# Mutations in a minibinder against RecX

The target is the regulatory protein RecX.

Target sequence: MDESSEYDEKALRDSAFRLLAMREQSRTELKRKLIQKQWPAEMVNRVVDELKQEGWQSDERFAGSFIREKVGQKQGRLKIMAQATQQKGVATEIVEDVLESMEVDWFELCAELKQKKFGDDDPADEKEWSRQVRFLQQRGFTPEQIFACVNRPRR

Starting binder sequence: GEEEIKRGLYAQVDELIEAVKKSDSLSDDEKESLFFRIGILAPLVKYSDSFDFAQDIVDQIRKDIN

Here is the predicted structure of the unmutated complex.
């Protein structure tokens, strides 16, 4: 590589550092942001891989930060897994390992969201019950978790 | 001037490091992440031509500590 190419890589590296200092980034998302800034994809791939190797970028740290944020927003495991893997490009095994290490009580989290959104009272009728179930499903909770805190009315 | 702004930012970096160390509410993983981000920030203060950006990062890290 000539001097011009080495200078460009130093500038790209600085751009990547500014993003990483602001917040953790997944490898995939960091690459996307840098390509959006018009950096060449080959150079972005090389520099981001170097930053990962040096420890400045970590999908493990990103997953921890991401999951913690989503749990704080009372999102369920299924939605968090889908977002981290599909939207942020984090490998499934990394997301699963981090989720397991955090030992989240998904039943309690689901119950907390139900109480926050709908209150303590049981649904008054089948229509309201269905509405509450659908909402919690869309937030990523499993049927077992939902039915533990949303009681089906006799009518 | 510029040297005064840099001195103020360095003082804030030191404050962030101490706040992370002393926090009882941050997990070990959260502390590790913040230390990496602060570690990136310090050279940005030293070599940057734009201190508004560095101050933005300081402010964001401070929010993430609390």

Every structure and outcome here is a computed prediction, and none comes from a binding experiment.

## Binder helices 2 and 3

The first candidate carries R37T, which replaces a long, positively charged side chain in binder helix 2 with a short polar one. Its parent, the starting design, has no reliable placement on RecX, so no partners can be assigned to R37. The mutation is predicted to be deleterious. The candidate's placement is also uncertain, and contacts cannot explain the result.

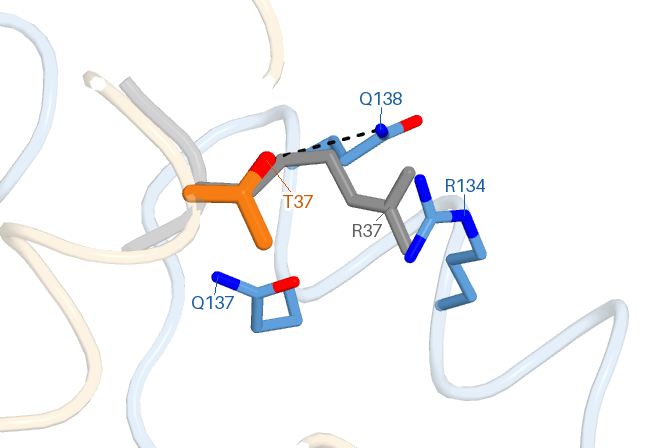
R37T near target R134, Q137 and Q138, with the parent laid onto the candidate's pose, the old side chain in gray, the new one in orange and target residues in blue. These views use one predicted model apiece and draw its polar contacts as dashes; the text counts only contacts that most of the models share.

E30R+R37H reverses the charge at position 30 and puts histidine at 37, two helix 2 sites with no assignable partners. Predicted binding is weaker than for the parent. No dependable binding mode emerges, and the effects of the two mutations cannot be separated.

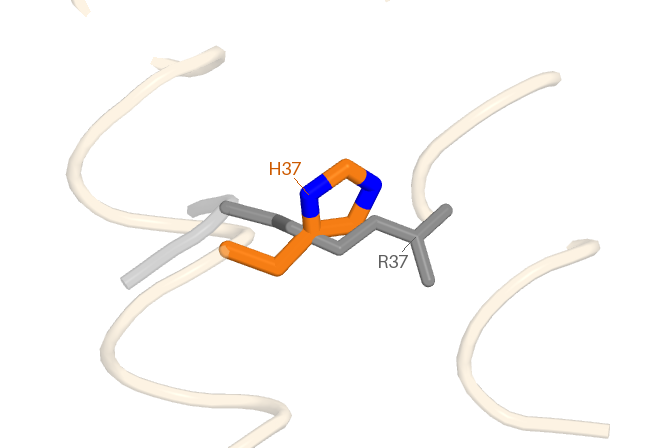
R37H, with the parent laid onto the candidate's pose and no target residue near enough to draw.

R37E+I61A makes position 37 acidic and trims an isoleucine in helix 3, whose contacts are likewise unknown. The pair is predicted to be deleterious. The complex remains too uncertain to show whether the charge reversal or the loss of hydrophobic bulk matters more.

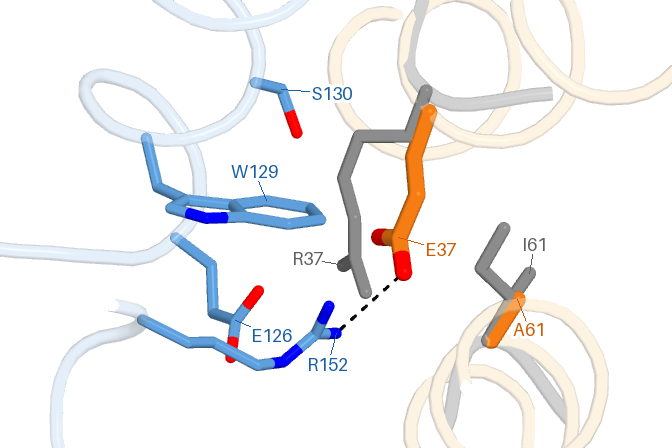
R37E+I61A near target E126, W129, S130 and R152, with the parent laid onto the candidate's pose.

In E30V+R37E, the same charge reversal accompanies a swap of glutamate for valine. This candidate is also expected to bind more weakly, and its position on RecX is unresolved. Valine's poor fit to helices could contribute, but that is an inference from general chemistry.

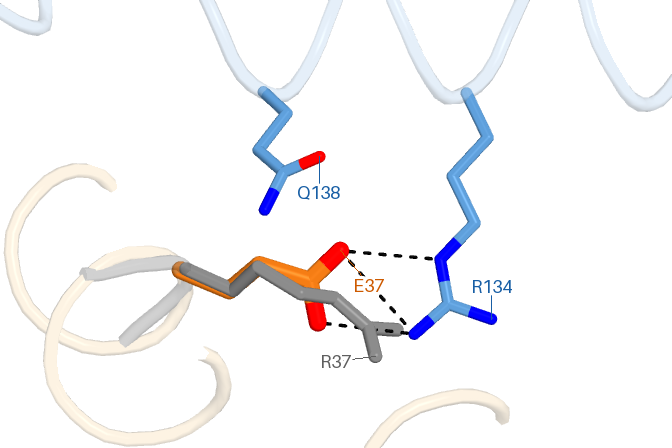
R37E near target R134 and Q138, with the parent laid onto the candidate's pose.

I61M, on its own, exchanges the branched helix 3 side chain for a more flexible one of similar size. The predicted effect is deleterious. With neither design placed reliably, no structural cause can be given.

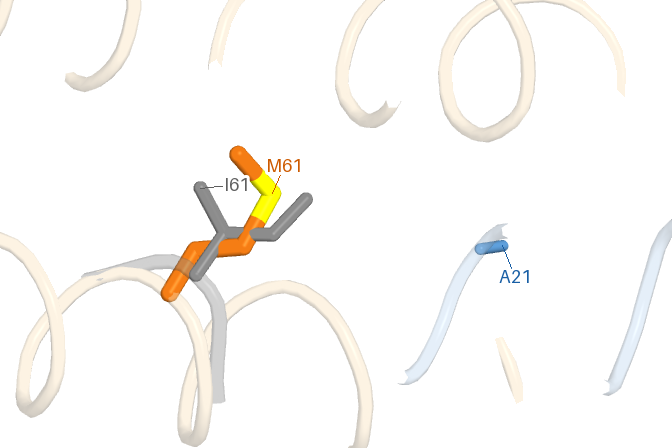
I61M, shown with target A21.

E30L+R37T removes both charges from these helix 2 sites, this time with helix-friendly leucine at 30. Computed binding weakens, and there is again no trustworthy interface to interpret.

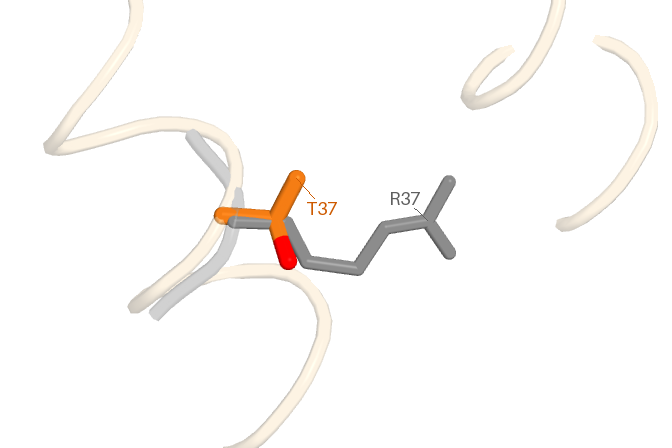
R37T, with the parent laid onto the candidate's pose and no target residue within drawing range.

S27T+V45A adds a methyl group to a loop serine and shrinks a helix 2 valine, neither of which has known partners. Together these modest changes are predicted to be deleterious. The binding mode is still undefined, leaving the reason open.

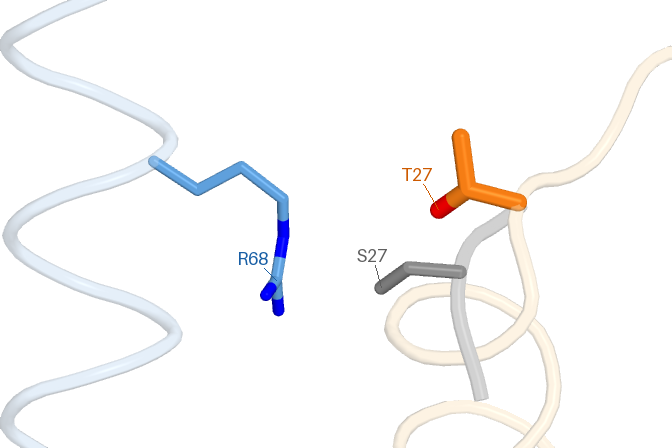
S27T, shown with target R68.

R37F+L44K makes position 37 aromatic and puts a positive charge in place of a leucine two turns along helix 2. The parent is still the starting design, with its contacts undetermined. Predicted binding is weaker, and the candidate's uncertain placement offers no explanation. None of the mutations so far is carried forward.

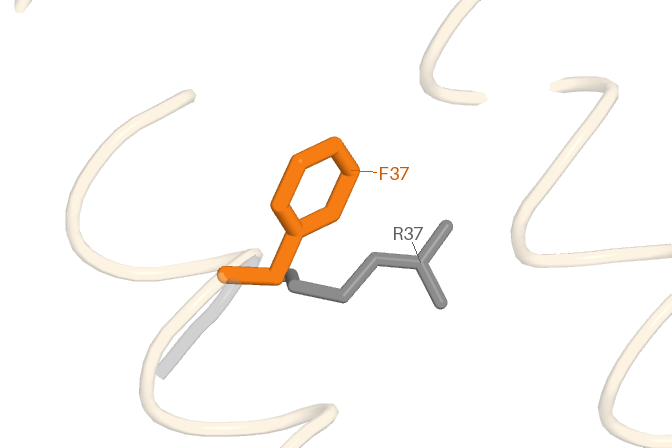
R37F, with the parent laid onto the candidate's pose and no target residue close enough to show.

## Helix 2 and the loop leading into helix 3

F36N+F53D replaces two phenylalanines of unknown contacts with small polar residues, one in helix 2 and one in the loop before helix 3. The pair is predicted to be strongly beneficial, and this candidate becomes the parent.

The binder now has a well-defined place on RecX. Its N36 forms a hydrogen bond to the backbone of target W56 and rests against target W56 and R61, while its D53 makes a salt bridge with target R18. Phenylalanine can supply neither the hydrogen bond nor the salt bridge, so these polar interactions plausibly help to fix one orientation. Because the mutations arrive together, the gain cannot be assigned to either alone.

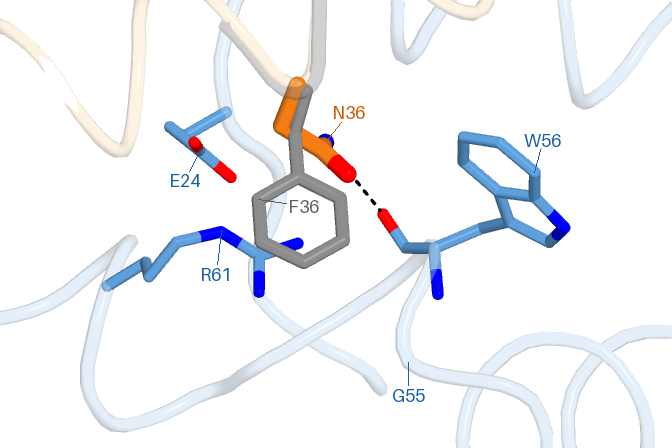
F36N, shown with target E24, G55, W56 and R61.

E2D+D53S shortens E2 in helix 1, which has no persistent contact with RecX, and replaces the aspartate paired with target R18. Predicted binding is weaker than for the new parent, so both mutations are dropped. Binder D2 finds no lasting partner either, and S53 only grazes target R18. Loss of the salt bridge is the likeliest cause in this parent, although E2D is not tested separately.

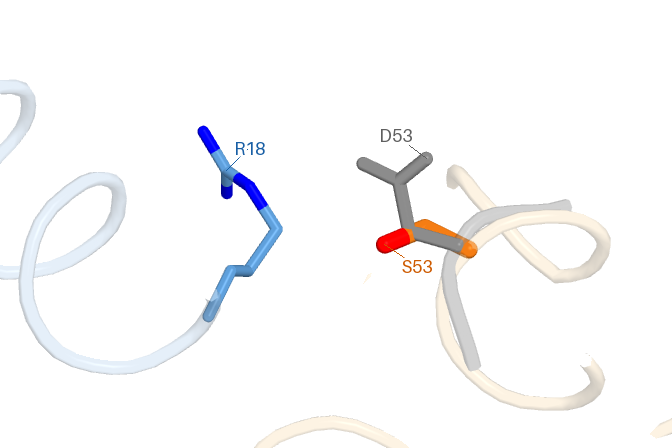
D53S, shown with target R18.

D56T alters a binder helix 3 residue that just brushes target M22. It is predicted to be deleterious and is not kept. Threonine actually sits more fully against target M22, so the contacts do not account for the decline. A cost within the binder, from the lost charge or the added branching, is one possibility.

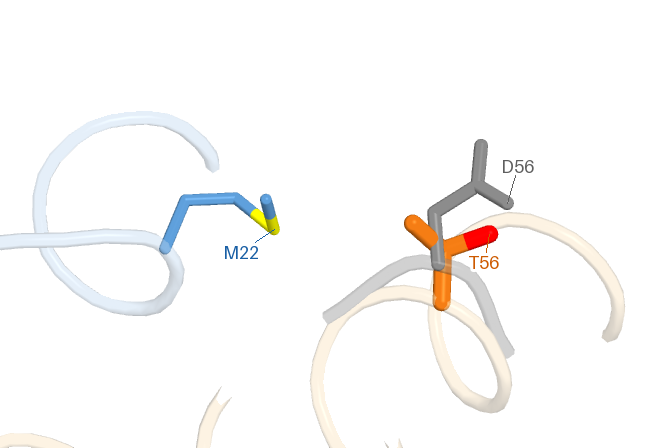
D56T, shown with target M22.

## Helix 2 opposite target A21, M22, R23 and R68

E30Q+R37Y changes two residues whose partners can now be seen. In the parent, E30 lies against target R68 and forms a salt bridge with it. Binder R37 donates hydrogen bonds to the backbone of target A21 and M22 while lying along target A21 and R23.

Predicted binding is far weaker, and the candidate has no dependable placement. Glutamine lacks the charge for a salt bridge, and tyrosine cannot reproduce arginine's array of hydrogen-bond donors. Either loss, or both, could unsettle the interface.

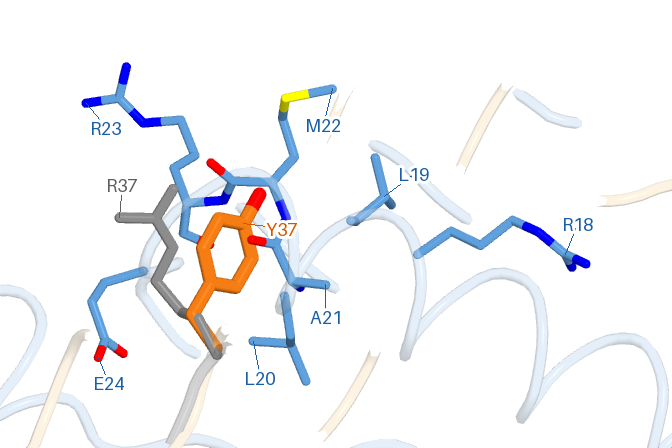
R37Y beside target residues R18 through E24, with the candidate laid onto the parent's pose.

E30W+R37F puts aromatic rings at the same sites, replacing the partner of target R68 and the arginine that grips the target backbone. The combination is predicted to be strongly deleterious, and the parent keeps E30 and R37. The defined binding mode disappears again, which suggests that hydrophobic bulk is no substitute for this pair of charged side chains.

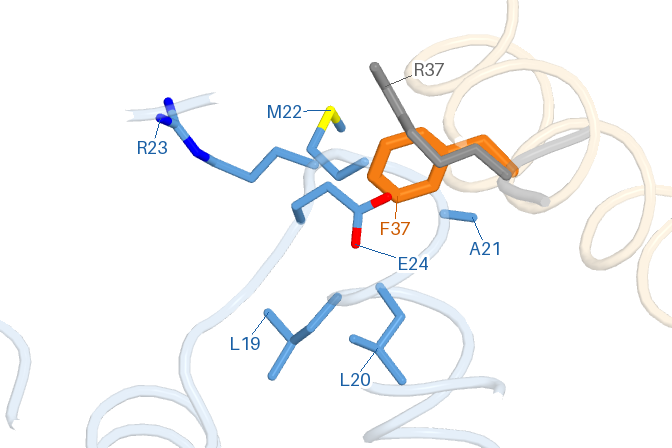
R37F beside target residues L19 through E24, with the candidate laid onto the parent's pose.

## The surface around target R18

A54L enlarges a residue at the start of helix 3 that makes no consistent contact with RecX. The mutation is predicted to be beneficial, and it joins F36N+F53D in the parent.

L54 itself touches target R18 only lightly, but the contacts of the neighboring loop shift. Binder S48 gains a hydrogen bond to target D14, and the backbones of binder S50 and D52 gain hydrogen bonds to target R18. Meanwhile, D53 gives up its salt bridge with that arginine. Leucine therefore seems to act indirectly, perhaps by favoring a loop arrangement that presents backbone carbonyls to the arginine.

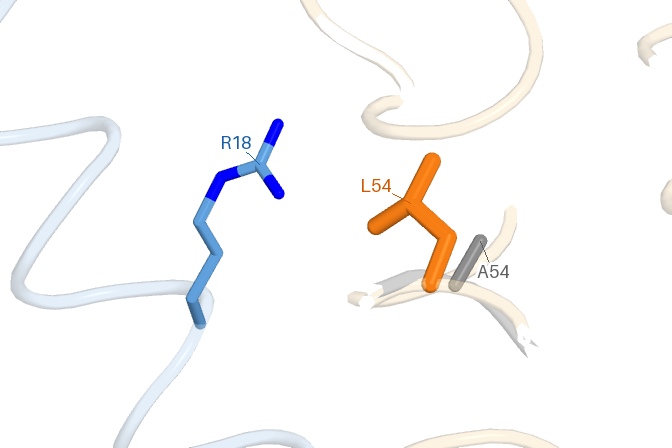
A54L, shown with target R18.

D14N+D53S neutralizes two binder aspartates. The binder's own D14, in helix 1, has no stable target contact, and D53 now only skims target R18. The predicted effect is neutral, and the parent is retained.

Binder N14 remains without a steady partner, while S53 forms a hydrogen bond to target R18. D53S may be tolerated here because there is no longer a salt bridge to lose. The comparison with the earlier D53S candidate is imperfect, since the accompanying mutation differs.

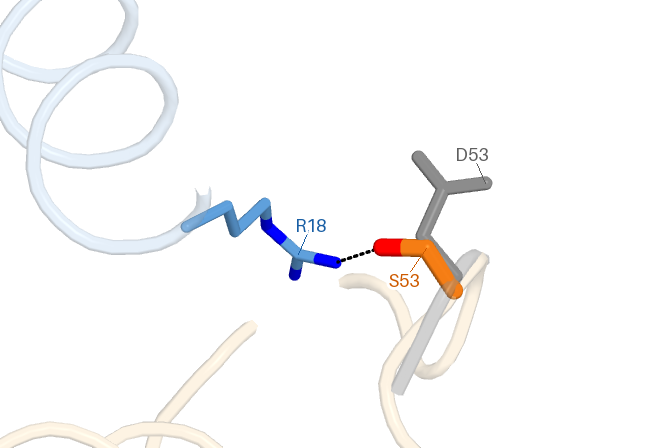
D53S, shown with target R18.

R37K+L54W replaces the arginine bonded to the backbone of target A21 and M22, along with the leucine at the edge of target R18. Computed binding is much weaker, and the pair is discarded. The candidate cannot be placed reliably. Lysine keeps the charge but lacks arginine's flat, multi-donor head group, and tryptophan may crowd the loop, so either could be responsible.

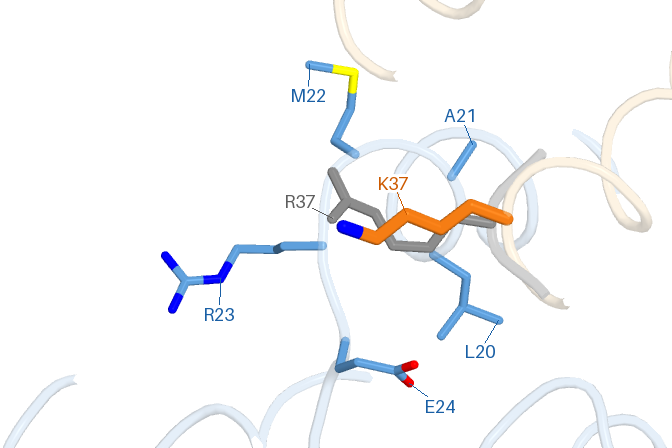
R37K, shown with target L20, A21, M22, R23 and E24.

I57F introduces a ring where a helix 3 isoleucine nestles against target R18, A21 and M22. This single mutation is predicted to be strongly deleterious, so I57 stays.

Phenylalanine touches the same target residues, but the backbone of binder D52 loses its hydrogen bond to target R18, and the D53 salt bridge with that arginine returns. The larger ring probably fits this site poorly and disturbs how the arginine meets the loop. Regaining the salt bridge does not appear to compensate.

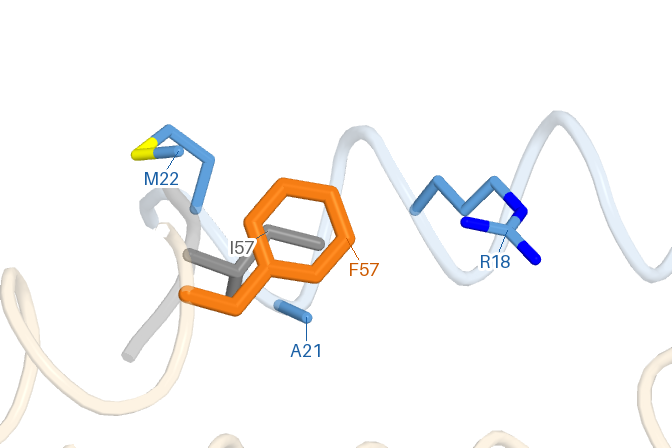
I57F, shown with target R18, A21 and M22.

D53Y places a large aromatic residue at the loop position that, in this parent, has only a glancing contact with target R18. Predicted binding is weaker, and the mutation is not adopted.

Y53 both lies against target R18 and forms a hydrogen bond to it. However, binder S48 loses its hydrogen bonds to target D14 and R18, and binder L44 loses its packing against target F17. The local gain seems to cost more than it is worth elsewhere in the interface.

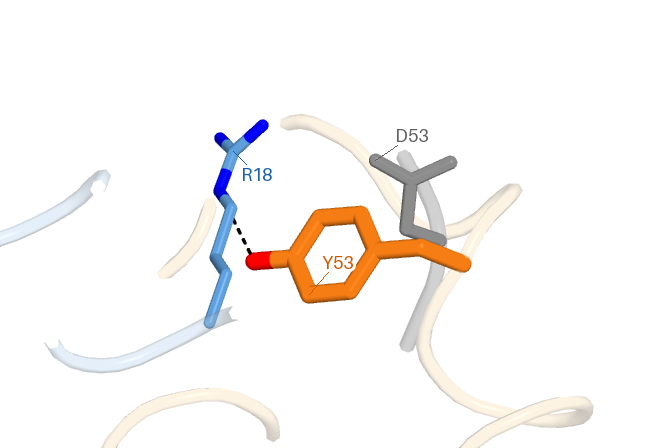
D53Y, shown with target R18.

## The whole interface

The best design in the series carries F36N+F53D+A54L. Its modelled interface is well defined, and its predicted binding is far stronger than that of the starting design.

Final binder sequence: GEEEIKRGLYAQVDELIEAVKKSDSLSDDEKESLFNRIGILAPLVKYSDSFDDLQDIVDQIRKDIN

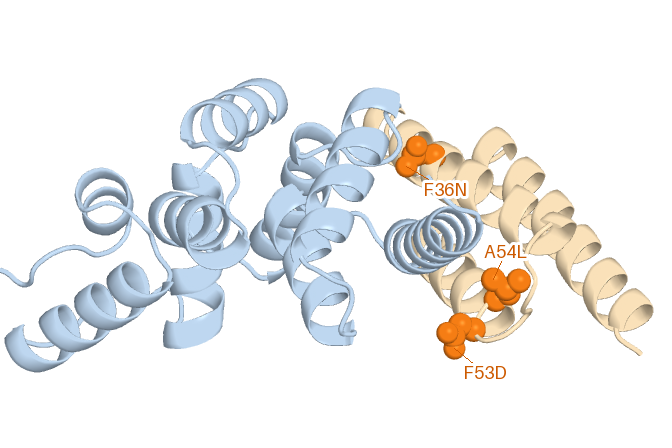
The final complex, with RecX in pale blue, the binder in pale orange and the side chains that differ from the start as orange spheres.

The predictions favor a binder whose helix 2 combines polar anchors with a hydrophobic patch. Asparagine at 36 and arginine at 37 form hydrogen bonds to the target backbone, the former at W56 and the latter at A21 and M22. An acidic residue at 30 pairs with target R68, S33 bonds to target E24, and E32 rests against target R61. The patch is aliphatic, with I40 covering target F17, L20, A21 and W56, and L44 meeting target F17 and R18. Positions 32, 33 and 40 are never varied, so their roles rest on the modelled structure alone.

Around target R18, the favored arrangement is a loop that offers hydrogen bonds from the backbone at 50 and 52 and from S48, which also reaches target D14. Leucine at 54 appears to support this arrangement. Position 53 suits a small polar residue, either aspartate or, with L54 present, apparently serine. On helix 3, isoleucine at 57 fits against target R18, A21 and M22, and Q60 adds packing against target M22.

The predictions argue against phenylalanine at 57, tyrosine at 53 and threonine at 56, even though each keeps or increases its own contact with RecX. They also favor leaving E30 and R37 in place: every candidate that replaces either fares worse, although nearly all of those carry two mutations.